# Substitutions in a minibinder against a Curtobacterium beta-lactamase family protein

The target is a beta-lactamase family protein from Curtobacterium.

Target sequence: MTLQESHQNVLDIFAAITSVVGEDGWAEGTESEWNGCSSQGGAGAQFMLTAIRNQPLSGTPDDVTKRVAAALKSRLGMEGIRVQHDETLSPPRTVIGYPNGYNGGTAADGFGLQFQTDPGFVGVIIYGHCVPGNPPKLGTPLNPRPSESSKPSGS

Starting binder sequence: MSLKRRLFRKINRIVRKSNLSKKDKDKIIFLFFEIVNKVVDDDDEDLAEEILDALRELIEELS

The two are predicted to dock like this:
Amino acid sequence: MTLQESHQNVLDIFAAITSVVGEDGWAEGTESEWNGCSSQGGAGAQFMLTAIRNQPLSGTPDDVTKRVAAALKSRLGMEGIRVQHDETLSPPRTVIGYPNGYNGGTAADGFGLQFQTDPGFVGVIIYGHCVPGNPPKLGTPLNPRPSESSKPSGS
Amino acid sequence: MSLKRRLFRKINRIVRKSNLSKKDKDKIIFLFFEIVNKVVDDDDEDLAEEILDALRELIEELS
């Protein structure tokens, strides 16, 4: 997997989420950045995206989250997505933690998705696969705004 | 760059550099991003610094 493919995978995951949740209402400035990581004993780069949306949900948190899981599966082949709940929050949230379940952490190469929703909130954190190479300037945002992420092939 | 965008970036970097568990990092990111989005006006530099100070204190307590 190349630097560009890892970057595009994060954008594709976010696009699948926004296709369900809505393309507008995402907070400006929740940017992902390139960060250094370790890739198989050498220098690696990881793209991360963080976004939030504080808008009324078009449906129940369970329905929306199940539709997100279905979109991730159908568009990106993400299998075994578990829809879970966090009852420690007020209001309680419907959540996805991928690949290892909610609070299960990322894959060994750093890849992971955290998705949370309640009737007025969506939160997304996407950790790209750590790939060999140097990040394009640590901490520099390279991502388009979430409302503009509907065309992943052109990133 | 807007104040909110700069603040989101700083929060993300502070949390990523911490020694907290991945679970705690994710929870803090969602909490502080929600706070910033709801309460910070683009001209309120003093509130932005108070939020960053609160974040640093929380990370220190949880570390």

All structures and binding outcomes described here are computed predictions, not measurements.

## Arg16→Ile and Glu34→Asp

This mutant is predicted to bind less tightly than the reference, meaning the best design so far, here the starting binder. In the binder's first helix, Arg16 forms a salt bridge with target Glu33 and a hydrogen bond with target Asn35; isoleucine keeps only its packing against target Met48. In the second helix, Glu34 pairs with target Arg93 and rests on target Phe121, whereas the shorter aspartate merely grazes target Asn54. The binder also shifts. Either lost salt bridge could account for the decline, and neither substitution is kept.

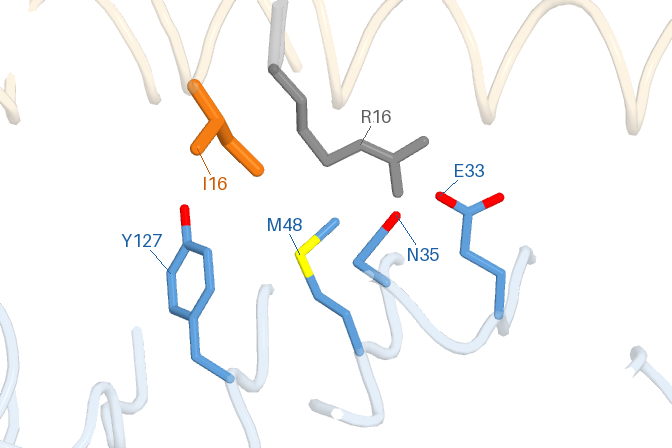
Arg16→Ile, with the old side chain in gray, the new one in orange, and target Glu33, Asn35, Met48 and Tyr127 in blue. Throughout, dashed lines are the polar contacts of just the one model drawn; a bond that most other predictions lack is treated as absent in the text.

## Arg9→Glu and Lys38→Glu

For this mutant, predicted affinity falls relative to the reference. Binder Arg9 has no steady partner, and Lys38 lies against target Asn54. With both charges reversed, the binder cannot be placed reliably. Repulsion from the site's several glutamates is plausible, but there are no contacts to confirm it. The pair is discarded.

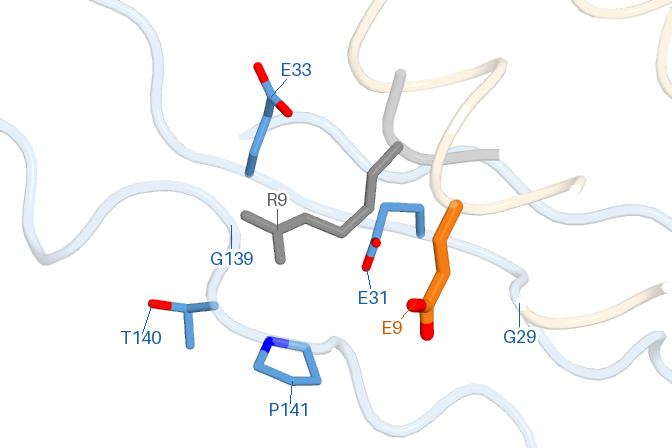
Arg9→Glu, shown with target Gly29, Glu31 and Glu33.

## Phe8→Lys

The Phe8→Lys mutant is predicted to engage the target about as strongly as the reference does. Phenylalanine rests on target Gly29. Lysine preserves that contact, touches target Glu31 and donates a hydrogen bond to the backbone of target Glu28. These gains may only offset the loss of the aromatic ring, and the reference is unchanged.

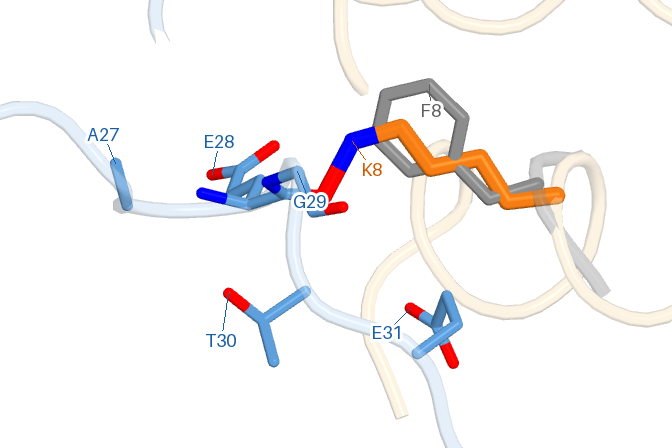
Phe8→Lys beside the target stretch from Ala27 to Glu31.

## Asn12→Lys and Phe33→Met

Should the binder carry these two substitutions, its affinity is expected to hold roughly steady. Binder Asn12 only brushes the target. Lysine packs against target Met48 and Thr50 and hydrogen-bonds to the latter, but forms no salt bridge. Methionine at binder position 33 covers target Thr50 and Ile52 as phenylalanine does, apparently an even hydrophobic exchange. Neither is adopted.

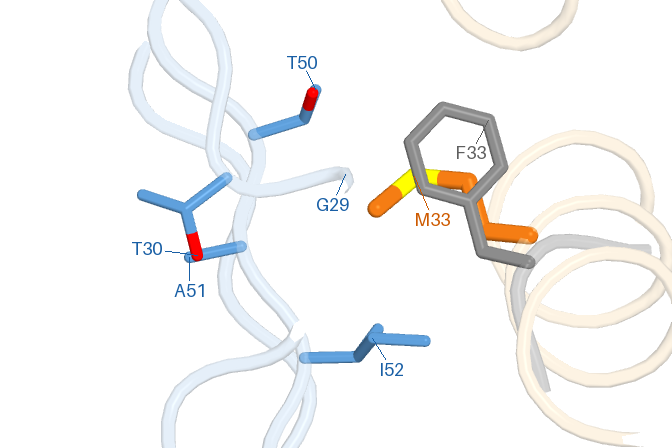
Phe33→Met, shown with target Thr50, Ala51 and Ile52.

## Phe30→Ile and Phe33→Gly

Compared with the reference, this mutant is predicted to bind better. Binder Phe30 lies across the target's strands at Gln114, Gln116 and Gly123 through Ile125. The smaller isoleucine sits on target Phe121, Gly123 and Ile125, a nonpolar patch suited to an aliphatic side chain. Glycine gives up nearly all of the packing of Phe33 against target Thr50 and Ile52.

Removing bulk may let the second helix settle more comfortably on the sheet, although neither substitution can be credited alone. Both enter the new reference.

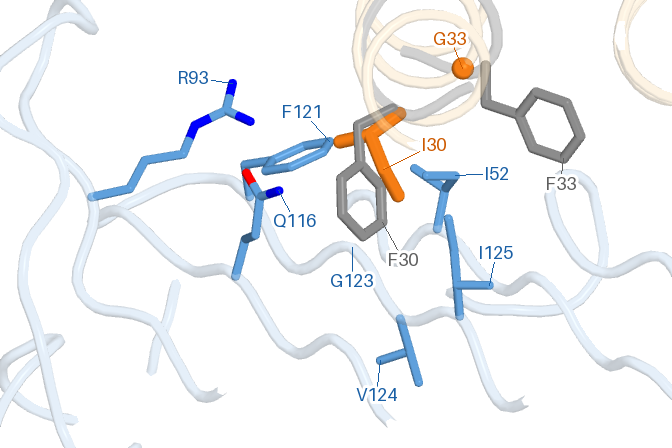
Phe30→Ile and Phe33→Gly, with target Ile52, Gln116, Phe121, Gly123 and Ile125.

## Lys22→Phe and Lys23→Arg

This mutant is computed to bind less tightly than the reference. Binder Lys22 touches target Tyr127, and phenylalanine extends that contact to target Gly105, Thr106 and Gln114. Arg23 stays against target Asn103 and adds a hydrogen bond to it. However, the binder shifts, gaining salt bridges elsewhere while its Lys4 and Phe8 lose packing around target Glu28, Thr30 and Glu31. The displacement may cost more than the new contacts repay, and the reference stands.

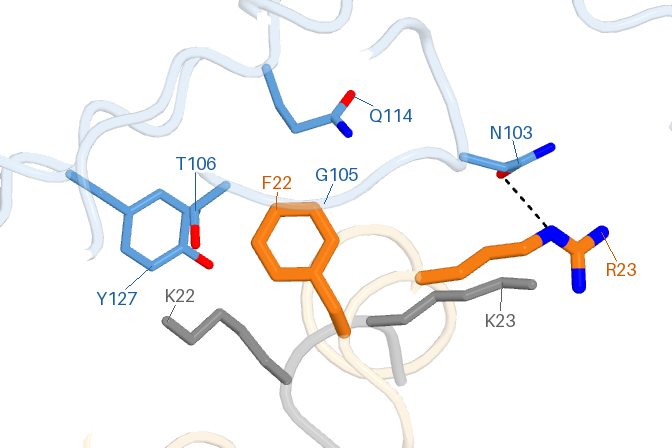
Lys22→Phe and Lys23→Arg, with target Asn103, Gly105, Thr106, Gln114 and Tyr127.

## Phe8→Lys and Asn37→Leu

For this mutant, predicted affinity rises above that of the reference. Binder Phe8, which now touches target Gly29 through Glu31 and Ile52, gives way to a lysine that hydrogen-bonds to the backbone of target Gly29. At binder position 37, asparagine lies against target Asn54, whereas leucine meets target Glu28, Gly29 and the hydrophobic Ile52.

Since Phe8→Lys alone is neutral in the starting binder, leucine may supply the gain, but the changed background leaves this uncertain. Both substitutions are carried forward.

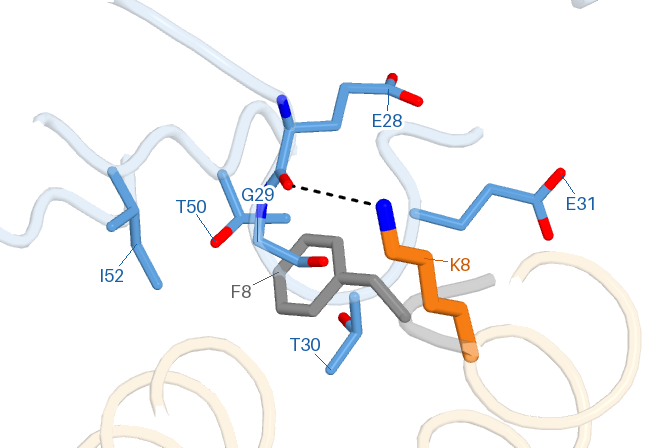
Phe8→Lys, with target Glu28 through Glu31, Thr50 and Ile52.

## Asn12→Arg

The Asn12→Arg mutant is predicted to engage the target more strongly than the reference does. Asparagine scarcely reaches target Glu31, Glu33 and Met48, but arginine forms salt bridges with both glutamates. Target Glu31 also exchanges binder Arg9 for Lys8 as a partner. The earlier lysine at position 12 makes neither bridge, which suggests that the reach and breadth of the guanidinium group matter as well as its charge. Arg12 joins the reference.

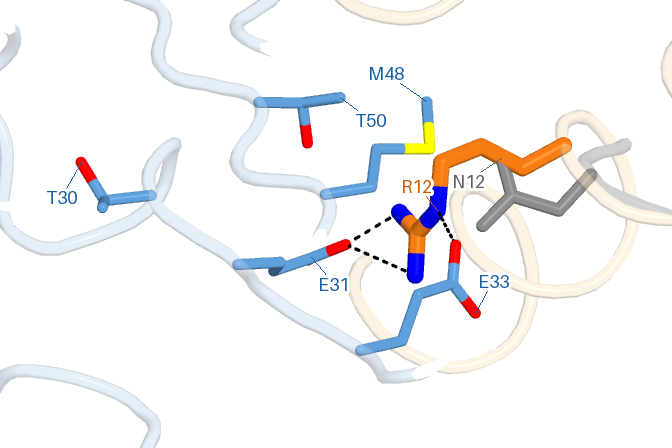
Asn12→Arg, shown with target Glu31, Glu33, Met48 and Thr50.

## Arg9→Met and Lys38→Val

With these two substitutions, the binder's affinity is expected to fall. Neither arginine nor methionine at position 9 holds a steady contact, and the short valine retains little of the packing of Lys38 against target Asn54. Elsewhere, binder Arg12 and Arg16 lose their salt bridges to target Glu31 and Glu33, respectively, so the cost may be partly indirect. The mutant is set aside.

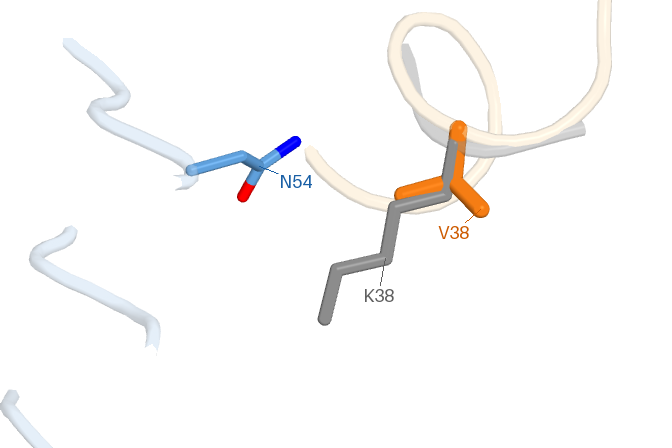
Lys38→Val beside target Asn54.

## Glu34→Leu

Next to the reference, the Glu34→Leu mutant is predicted to bind far worse. Glutamate pairs with target Arg93 while lying against target Phe121. Leucine could in principle supply the packing but not the charge, and no dependable bound arrangement emerges. This single substitution suggests that the salt bridge anchors the second helix, and Glu34 stays.

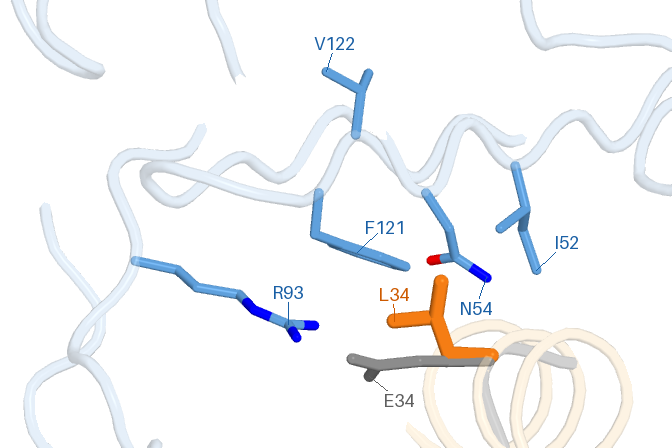
Glu34→Leu laid onto the reference pose, with target Ile52, Asn54, Arg93 and Phe121.

## Arg12→Tyr

The Arg12→Tyr mutant is computed to bind far less tightly than the reference. Tyrosine lies against target Glu33 and Met48 and hydrogen-bonds to target Asn35, but a neutral ring cannot replace arginine's salt bridges to target Glu31 and Glu33. Binder Lys8 loses its bridge to target Glu31 as well. This acidic patch appears to reward charge pairing over packing, and Arg12 is retained.

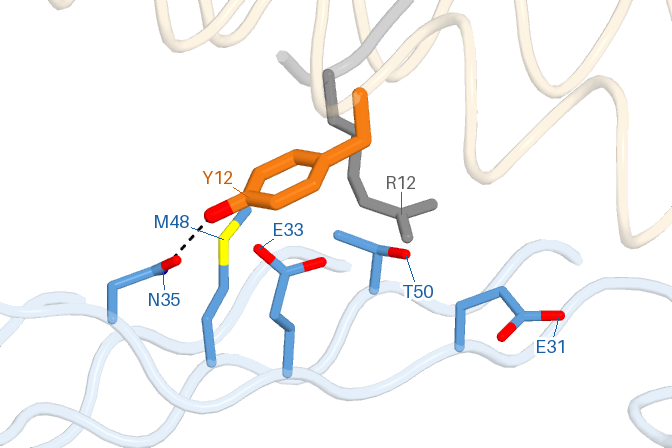
Arg12→Tyr, with target Glu31, Glu33, Asn35 and Met48.

## Arg12→Asn and Lys27→Arg

For this mutant, predicted affinity falls steeply relative to the reference. Asparagine replaces the salt bridges of binder Arg12 with hydrogen bonds to target Thr30, Glu33 and the Glu31 backbone. Arg27 keeps lysine's contact with target Tyr102 but loses the hydrogen bond to target Asn103. The result again fits a need for charge pairing at position 12, although both substitutions may contribute. Neither is kept.

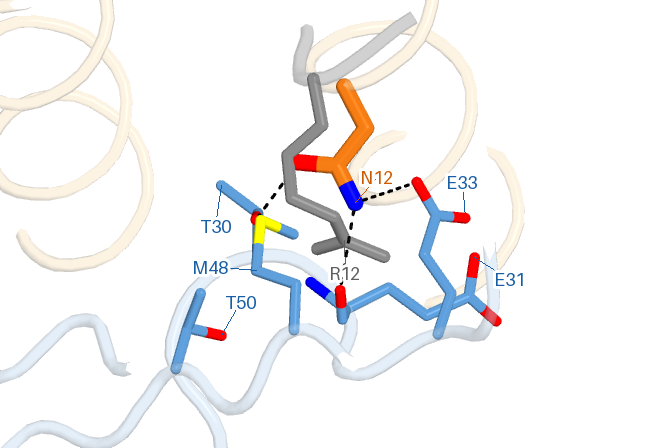
Arg12→Asn, shown with target Thr30, Glu31 and Glu33.

## Ile30→Trp

The Ile30→Trp mutant is predicted to engage the target far less strongly than the reference does. Isoleucine fits among target Gln114, Gln116, Phe121, Gly123 and Ile125. With tryptophan the binder adopts a different pose, and the new residue contacts target Gly97, Gly105, Thr106, Gly112 through Gln114, and Tyr127. The indole is probably too large for the original seat, and Ile30 remains.

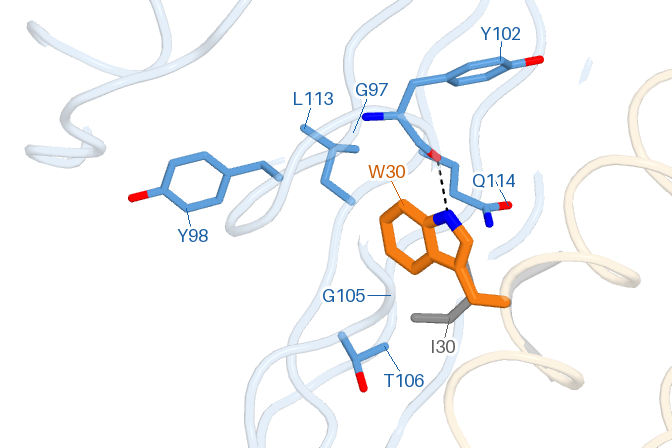
Ile30→Trp, with the old binder laid onto the new pose near target Gly97, Gly105, Thr106 and Gln114.

## Arg5→Leu and Glu34→Asn

Should the binder carry this pair, its affinity is expected to drop sharply. Binder Arg5 forms a salt bridge with target Glu31 and hydrogen-bonds to the target backbone at Ala27 and Thr30; leucine merely touches that glutamate. Asn34 contacts target Ile52, Asn54 and Phe121 but lacks the bridge from Glu34 to target Arg93. Each helix thus loses an ion pair, a likely cause of the decline, and the reference is unchanged.

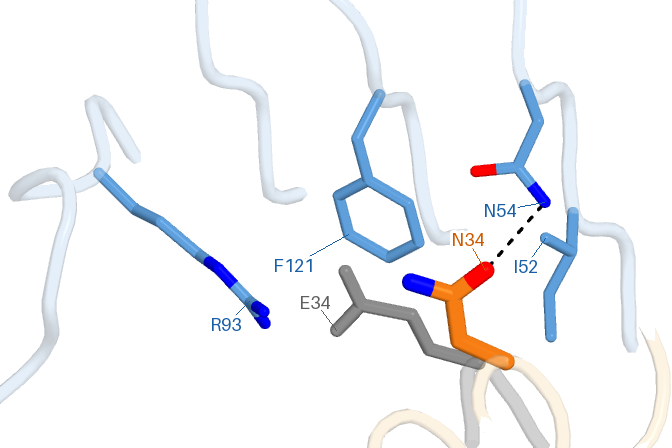
Glu34→Asn, with target Ile52, Asn54, Arg93 and Phe121.

## Lys38→Pro

Compared with the reference, the Lys38→Pro mutant is predicted to bind far worse. Lysine rests against target Asn54, whereas the proline mutant has no reliable placement. Proline lacks the amide hydrogen needed for helical hydrogen bonding, so it may distort the second helix near binder Glu34 and Leu37. It is discarded.

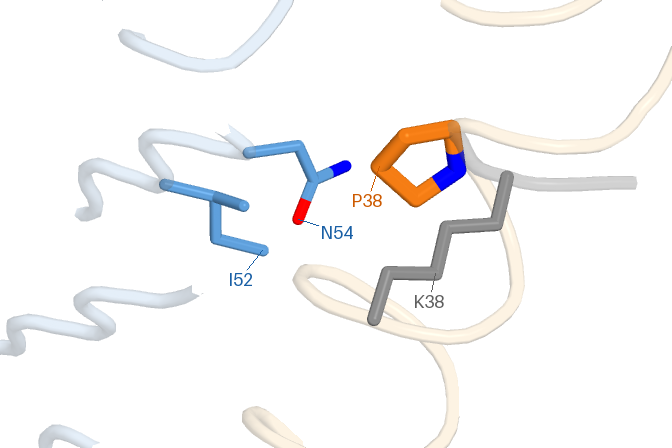
Lys38→Pro laid onto the reference pose, with target Ile52 and Asn54.

## Gly33→Phe and Lys38→Met

This mutant is computed to bind far less tightly than the reference. Where glycine only skims target Ile52, phenylalanine restores packing against target Thr50 and Ile52. Methionine loses most of lysine's contact with target Asn54. Meanwhile, binder Arg12 gives up its bridge to target Glu31, and binder Leu37 leaves target Glu28. The ring may crowd its neighbors, though its effect is not isolated here. Neither substitution is adopted.

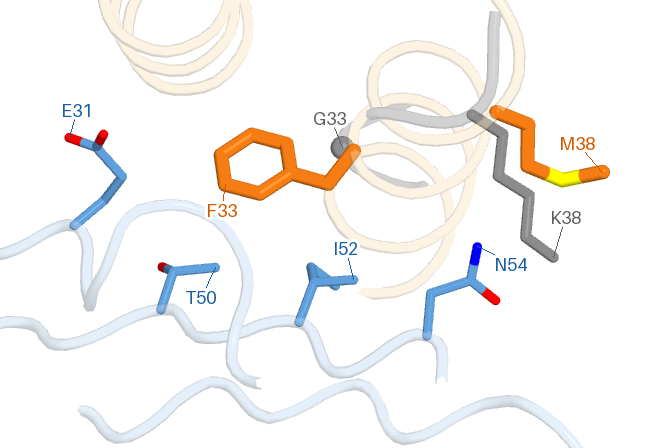
Gly33→Phe and Lys38→Met, with target Glu31, Thr50, Ile52 and Asn54.

## Lys27→Arg and Gly33→Phe

For this mutant, predicted affinity falls far below that of the reference. Arginine at binder position 27 trades a hydrogen bond to target Asn103 for a salt bridge with target Asp86, and Phe33 packs against target Glu31, Thr50 and Ile52. Yet binder Arg12 again loses its bridge to target Glu31, and Arg16 its bridge to target Glu33. The recurrence suggests that bulk at position 33 disturbs the first helix's ion pairs, although Arg27 also appears in an earlier unfavorable mutant. The reference stands.

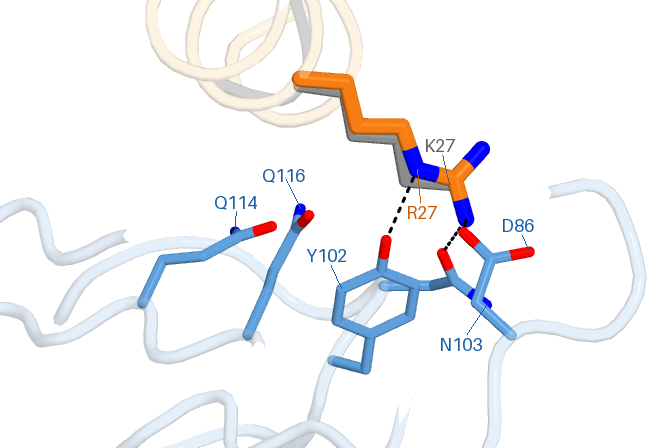
Lys27→Arg, shown with target Asp86, Tyr102 and Asn103.

## Lys22→Gln

The Lys22→Gln mutant is predicted to engage the target more strongly than the reference does. Both side chains touch target Thr106 and hydrogen-bond to target Tyr127, but glutamine packs against target Gly105 in place of the tyrosine. So small a difference does not clearly explain the gain; a neutral amide may be easier to bury here than a charge, without the bulk of phenylalanine. Gln22 is carried forward.

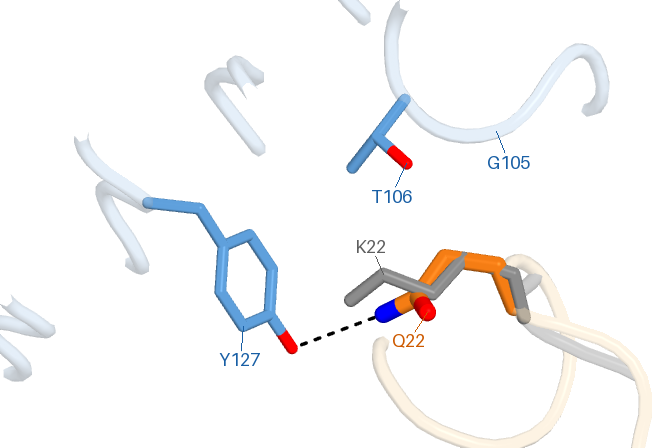
Lys22→Gln beside target Gly105, Thr106 and Tyr127.

## Lys27→Asn and Ile30→Met

With these two substitutions, the binder's affinity is expected to fall. Asn27 hydrogen-bonds to target Tyr102 and Gln116, giving up lysine's packing against that tyrosine and its bond to target Asn103. Met30 keeps all of isoleucine's partners and adds target Val124. The lost lysine contacts or methionine's greater flexibility could be responsible, and neither substitution is kept.

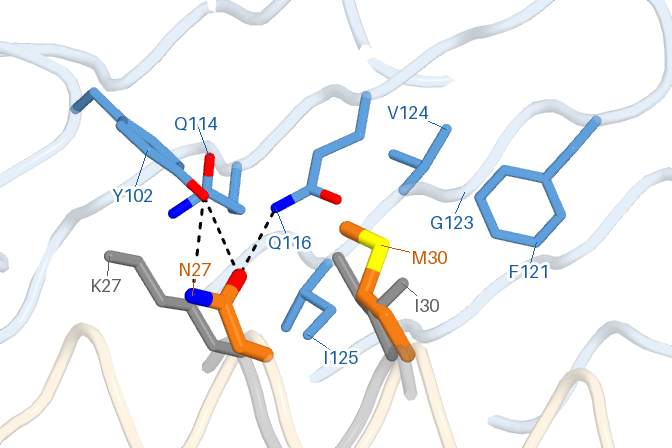
Lys27→Asn and Ile30→Met, with target Tyr102, Gln116, Phe121, Val124 and Ile125.

## The final design and what the target wants

The best design overall is the Lys22→Gln mutant, which also carries Phe8→Lys, Asn12→Arg, Phe30→Ile, Phe33→Gly and Asn37→Leu. It is predicted to bind far better than the starting binder, and its interface is modelled with confidence.

Final binder sequence: MSLKRRLKRKIRRIVRKSNLSQKDKDKIIILFGEIVLKVVDDDDEDLAEEILDALRELIEELS

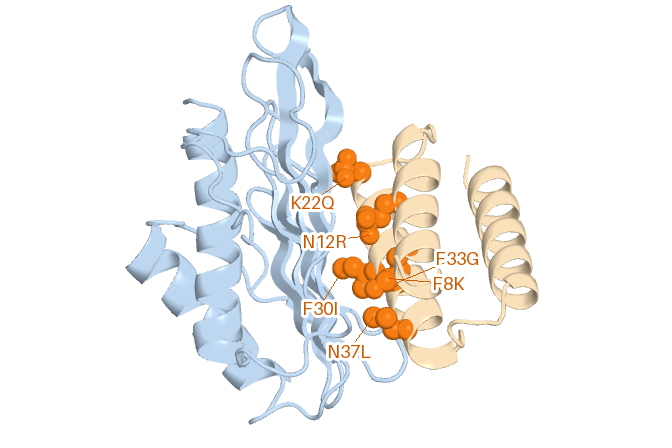
The final complex, with the target in pale blue, the binder in pale orange and side chains that differ from the start as orange spheres.

On the binder's first helix, the predictions favor long, positively charged side chains. Arg5, Lys8 and Arg12 pair with the acidic strip of target Glu28, Glu31 and Glu33, with the clearest evidence for Arg12, while Arg16 hydrogen-bonds to target Asn35.

On the second helix, they favor moderately sized aliphatic residues: Ile30 over target Phe121, Gly123 and Ile125, and Leu37 against target Ala27 and Ile52, with glycine leaving room at position 33. Polar residues complete this face. Binder Glu34 pairs with target Arg93, Gln22 and Asp26 hydrogen-bond to target Tyr127, Lys27 meets target Tyr102 and Asn103, and Lys38 rests on target Asn54.

The predictions disfavor removing the charge at binder position 12 or 34, placing tryptophan at 30 or proline at 38, and probably restoring a large ring at 33. Added packing tends not to help when it displaces the binder or breaks its salt bridges.